Q: A tryptophan sits in a loop of the target, a flavodoxin-like domain-containing protein, just past a helix bearing lysine and arginine. What does such a surface ask of a 66-residue minibinder?

Target: MNALIVYESMFGNTRTLAEAIADGLTTQGVDARVTLAYDAPADLSDYALVIVGAPTHAHSLPRTTSRTEAAAWAADPTKELTLEPMAGASGVREWLKRIWLVGDPHFAVFSTRADIPSIFSGDACKAMTKGLKRRLARVDSHADFLVGLDNRLLEGEETRAREWASGLVPLPIA

Starting binder: EIEEYKFGNAYQLMVPFEKDGEKWAILLIIRKEKNKLKIALELRKLNKKTGDYDVVEDKLFEIKLQ

Predicted structure:
């Protein structure tokens, strides 16, 4: 079984989750490949499972303006943030417009979002699921992971991502 | 010219065409579910930077089955 994990990350949190998800899949015997959305293939026919991850910006997926704002934050030394490679470049929103459903993979989506009241009703998972379903894709699961005020994943979220990924693997068929 | 793909309970037809010097494609995607057909009609345009056809517009339809 081949899986592809496609992610976009500004400060590393979503990358850390993508790597934990890959580790969880590998533990289940799945051949998992991690890639930036910038580098991700449009033709998904080699993969039975495709997992898409992005940070939540203003209730949705990152866009050009929100990526520019994140880069400005990383330029402020008092924030102690490091901008990820290719942050600010084409991301998950753009990649979802060009994918092909040849091979008919199953999808799962994950996001990061701030640990604040849920009055922010949108998250990147909702946007990704909607975009995928408009292509008639099969979206099996979603998960969101919390980032604290210091722009770091909350304790236990990396482990929770690994466990979530392990549950995505279908049982062998007899 | 016309490309056809079948995947489990899904079917895809791609029809490429040119208009005013630009390359386009229409994709028809049909997925049969237990009680319904889901249909997507996509208009795509060749993105010369990536070499991929990007969705520009779509229409979704659902036909309830018995």

A: We can compare variants, each against the best design so far, the parent sequence. All structures and effects here are predicted, not measured.

Q: Could Y53R+D58Y, in strand 5, cost the binder some of its grip?

A: Neither original residue has reliable contacts, because the starting binder's placement is uncertain. Yes, the predicted grip loosens, with no structural explanation available.

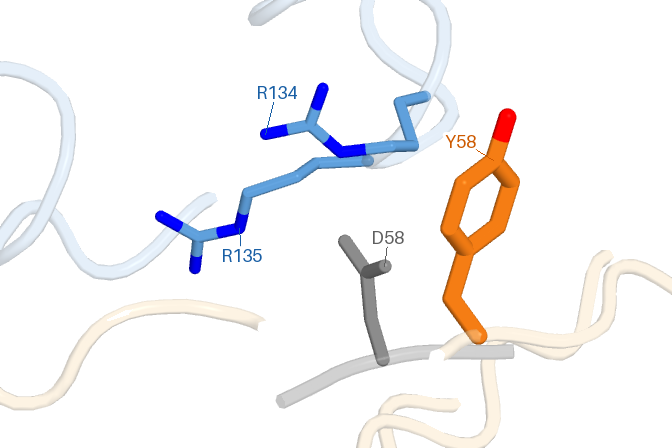
D58Y is shown with target R134 and R135, the old side chain gray, the new one orange and target residues blue. These views use one predicted model apiece and draw its polar contacts as dashes; the discussion ignores those that don't recur across predictions.

Q: How would you characterise the impact of L60Q, also in strand 5, on the bound state?

A: The modelled bound state is destabilised. Glutamine is more polar than leucine, but neither can be assigned a partner.

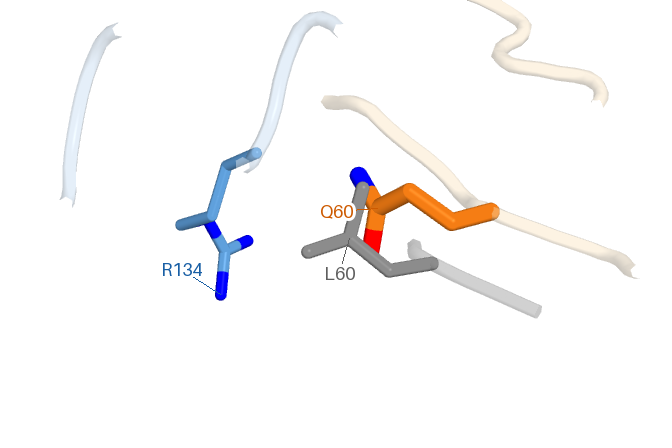
L60Q is shown with target R134.

Q: D58Q: keep or toss, binding-wise?

A: Toss; predicted binding worsens. Both replacements of D58 remove a negative charge, which may matter, though the pose remains unresolved.

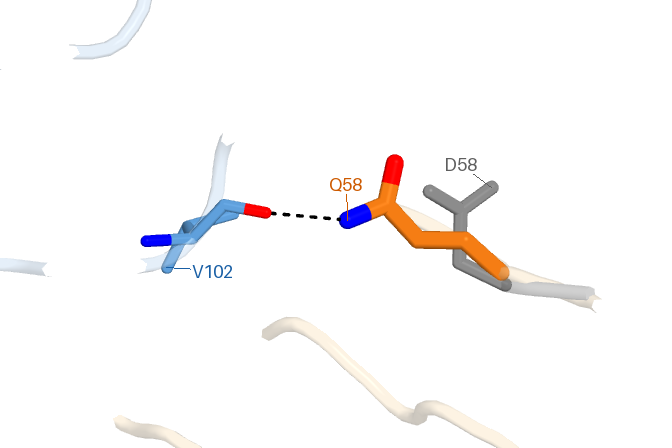
D58Q is shown with target V102, the old binder overlaid on the new pose.

Q: I need a binder at least as good as the parent sequence. Does R31K+Y53W, in strands 3 and 5, clear that bar?

A: No, it is predicted to fall short. Charge and aromatic character are conserved, and there are no trustworthy contacts to explain it.

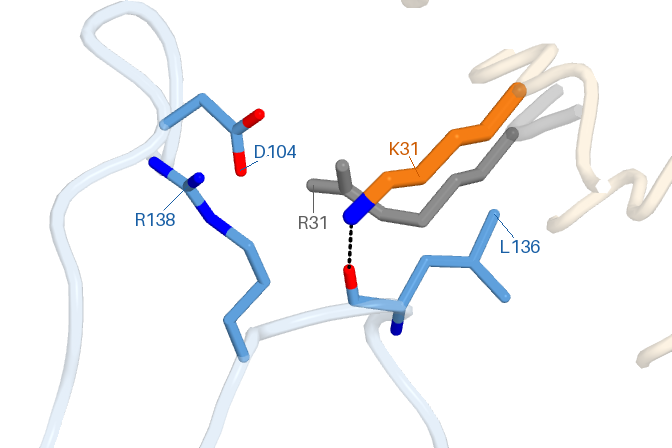
R31K is shown with target D104, L136 and R138.

Q: After L60F, how well does this binder bind?

A: Less well than before, by prediction, and still without a clear placement. Hydrophobicity alone seems insufficient here.

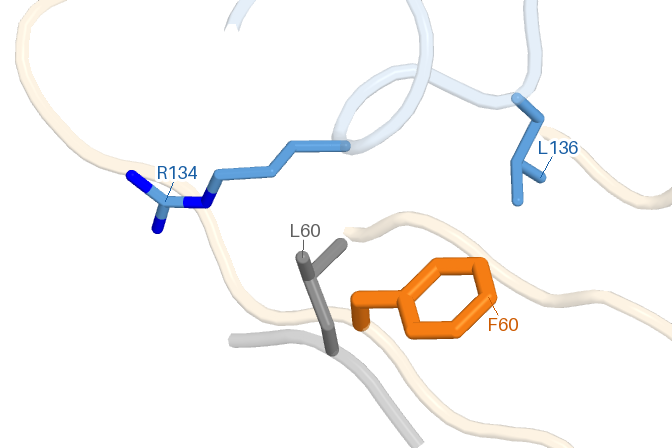
L60F is shown with target R134 and L136.

Q: Would R31Y be expected to raise or lower binding?

A: Lower it, most likely. A ring replaces a positive charge, but the uncertain pose leaves the cause open.

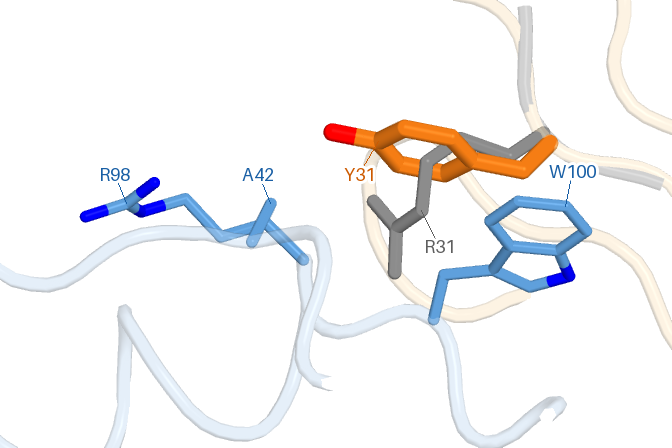
R31Y is shown with target A42, R98 and W100, the old binder overlaid on the new pose.

Q: Could F7R+V55D, in strands 1 and 5, weaken the binder's hold?

A: Yes, the computed hold loosens. Both hydrophobic side chains become charged, and neither change can be singled out.

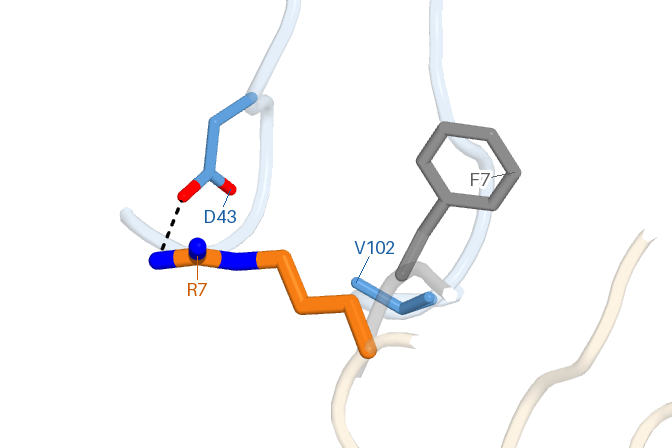
F7R is shown with target D43 and V102, the old binder overlaid on the new pose.

Q: What does I29T, in strand 3, do to the bound state?

A: I29 has no dependable contacts to compare. The modelled bound state is greatly stabilised, and this becomes the parent sequence. The binder now takes a definite position, with T29 against target L136. The smaller, more polar side chain may let the sheet settle there.

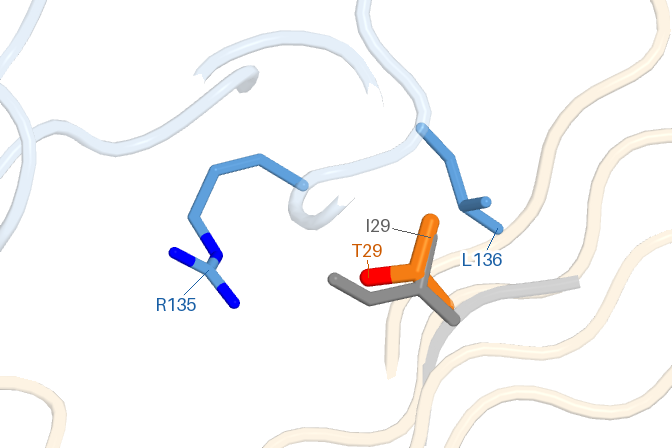
I29T is shown with target R135 and L136.

Q: T29W changes that neighbour of target L136. Keep or toss?

A: Toss; predicted binding worsens sharply, and the placement becomes uncertain again. Isoleucine and tryptophan are both bulkier than threonine, suggesting limited room.

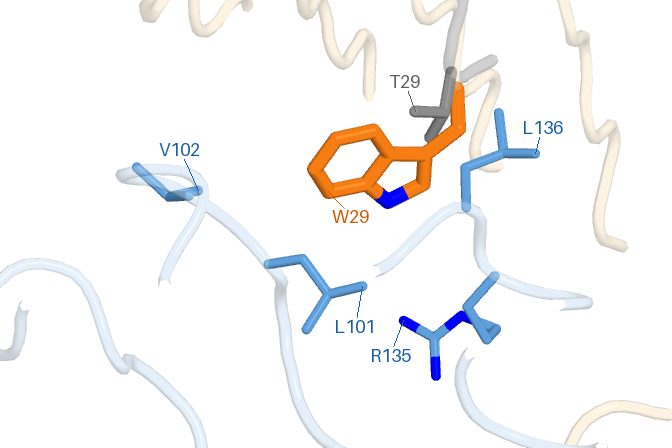
T29W is shown with target L101, V102, R135 and L136.

Q: Does E42S+D52E at least match the parent sequence?

A: E42, in strand 4, forms a salt bridge with target R135; D52, in strand 5, forms one with target R98 and touches A42. The variant is predicted to fall far short. S42 has no lasting contact, while E52 keeps its neighbours but loses the bridge. Either lost charge pair could be responsible.

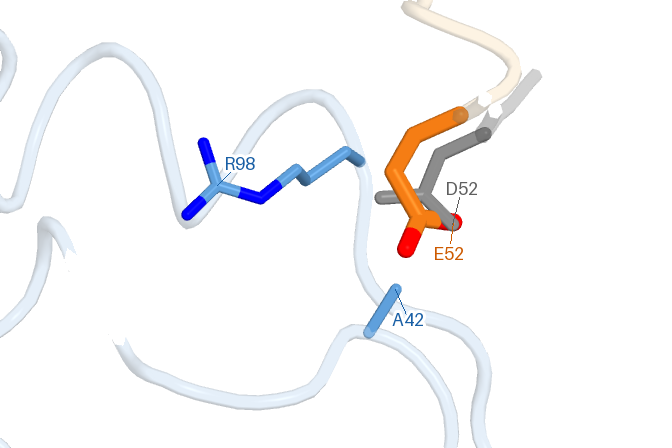
D52E is shown with target A42 and R98.

Q: How well does it bind after Y5F+Q12K?

A: Y5, in strand 1, rests against target W100 and V102, and Q12, in strand 2, grazes L101 and V102. Expect much weaker binding. No clear pose survives, perhaps because of the missing hydroxyl or the added positive charge near a basic site.

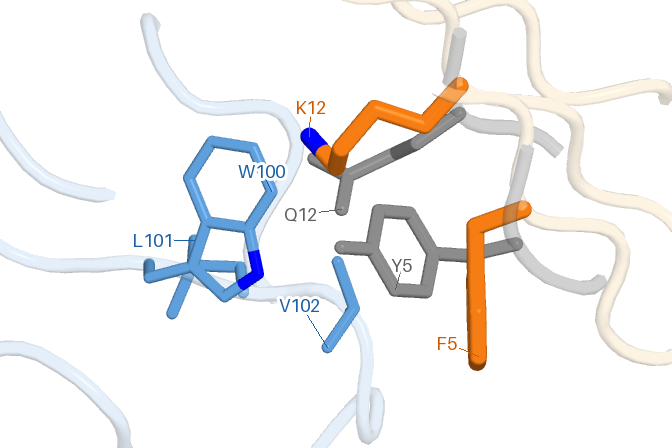
Y5F+Q12K is shown with target W100, L101 and V102.

Q: Should D54E+L60D, both in strand 5, raise or lower binding?

A: D54 brushes target K97 and R98, and L60 lies against R134. The pair lowers predicted binding. Those contacts persist, but D60 gains no salt bridge, and binder D52 loses target A42. Leucine may suit the arginine's hydrocarbon stem better, consistent with the other rounds at position 60.

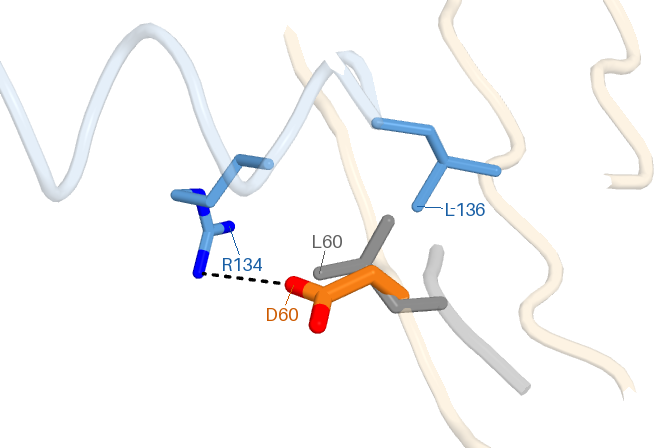
L60D is shown with target R134 and L136.

Q: Could R44E, in strand 4, cost some grip?

A: R44 hydrogen-bonds to the backbone of target I99, though it sits near the like charge of R135. Yes, the predicted grip loosens greatly, and the pose becomes unreliable. Glutamate cannot donate that hydrogen bond, which plausibly outweighs any relief from repulsion.

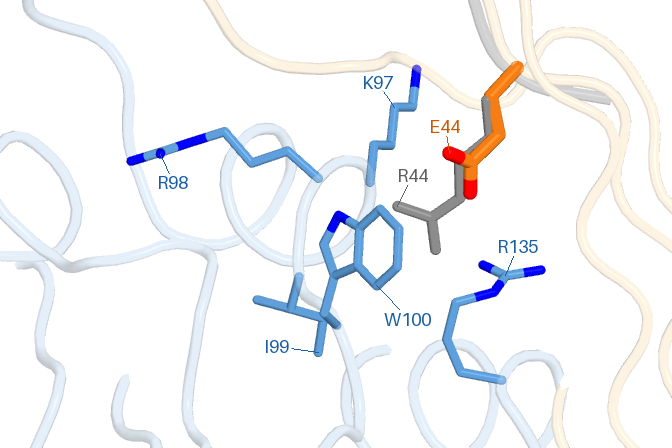
R44E is overlaid on the earlier pose, with target K97, R98, I99, W100 and R135.

Q: How does F7Q+R31N affect the bound state?

A: F7 contacts target L101, V102 and D104. R31 forms a salt bridge with target D104, hydrogen-bonds to the L136 backbone and lies against R138 despite their like charges. The modelled complex is strongly destabilised and has no settled arrangement. Asparagine probably cannot span arginine's partners, although losing the ring may also contribute.

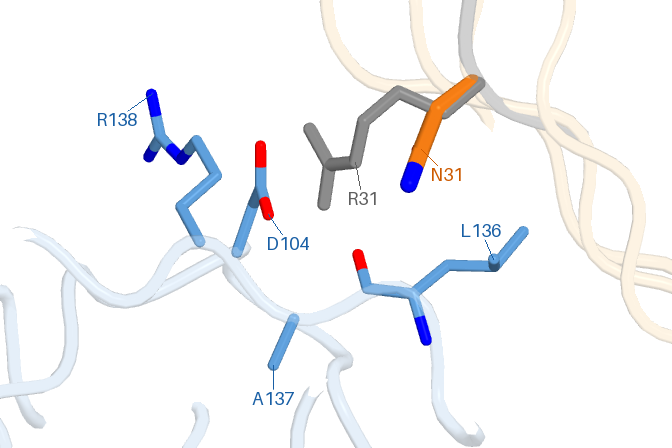
R31N is overlaid on the earlier pose, with target D104, L136, A137 and R138.

Q: A10L, in strand 2: keep or toss?

A: A10 makes no consistent target contact. Keep; predicted binding improves, giving a new parent sequence. L10 reaches target L101 and D104, apparently filling unused space. Binder Q12 now meets L101 and bonds to its backbone, while F7 trades L101 for G103.

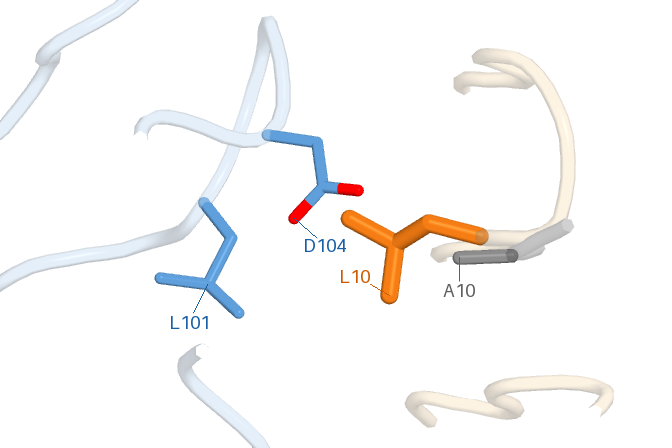
A10L is shown with target L101 and D104.

Q: Does F7A+V55Y clear the bar this parent sequence sets?

A: F7 covers target G103 and D104; V55 touches K97 and R135 and pairs backbone to backbone with K97. No, it falls short in the prediction. Y55 preserves valine's contacts, but A7 only skims D104, and binder E42 and D58 lose their salt bridges to target R135. Either substitution could account for the decline.

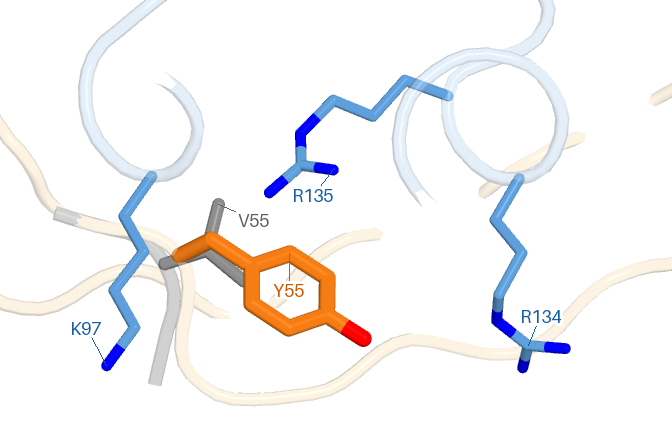
V55Y is shown with target K97, R134 and R135.

Q: After Q12F, how well does it bind?

A: Q12 hydrogen-bonds to the backbone of target L101 and V102. Binding is predicted to be far weaker. F12 touches both without those bonds, and binder Y5 loses V102. This stretch of backbone seems to want a polar partner.

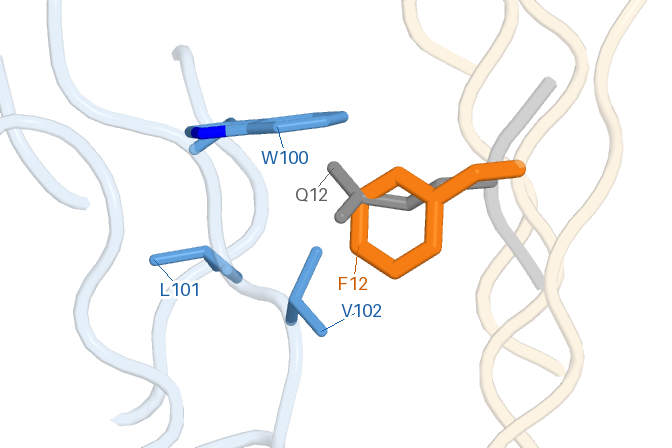
Q12F is shown with target W100, L101 and V102.

Q: Would you expect F7Y+L27G to raise or lower binding?

A: F7 sits on target G103 and D104, and L27, in strand 3, on W100. The pair most likely raises predicted binding, so both are kept. Y7 retains the ring's contacts, and G27 hardly reaches W100. Binder Q12 and R44 now press against that tryptophan, giving up backbone bonds to target L101 and R98 respectively. Removing leucine may make room for this, but the round does not separate the substitutions.

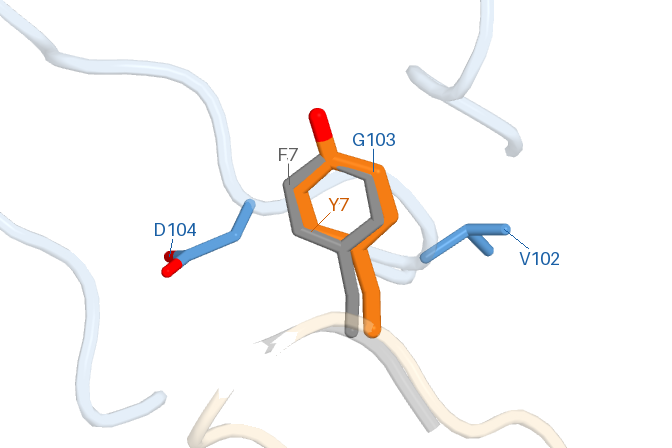
F7Y is shown with target V102, G103 and D104.

Q: Which design comes out best overall?

A: The one carrying F7Y+A10L+L27G+I29T, which has a confidently modelled interface and is predicted to bind far better than the start.

Its sequence: EIEEYKYGNLYQLMVPFEKDGEKWAIGLTIRKEKNKLKIALELRKLNKKTGDYDVVEDKLFEIKLQ

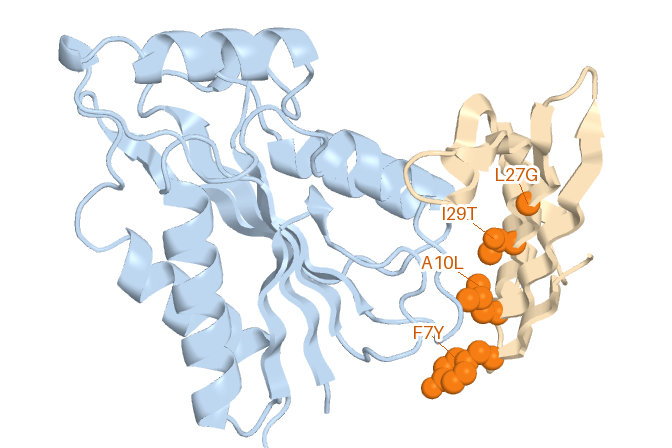
The whole complex is shown with the target pale blue, the binder pale orange and side chains that differ from the start as orange spheres.

Q: So what does this target want from a binder?

A: The predictions favor a sheet fitted closely to the target's loops. On the binder, that means a small threonine at 29 against target L136, leucine at 10 against L101, and probably an aromatic ring at 7 over G103 and D104. Target W100 is surrounded by binder Y5, Q12, M14 and R44, with glycine accepted at 27, at least alongside Y7.

They also favor partners for the target's backbone: binder Q12 for V102, R44 for I99, V55's main chain for K97, and R31 for L136, the same arginine also pairing with D104. Binder E42, D52 and D58 supply negative charge to target R98, R134 and R135, with L60 resting against R134, though some of this evidence comes from paired substitutions.

Avoid bulk at 29, phenylalanine at 12, replacing L60 or disturbing those acids, and do not reverse an arginine's charge merely because another lies nearby.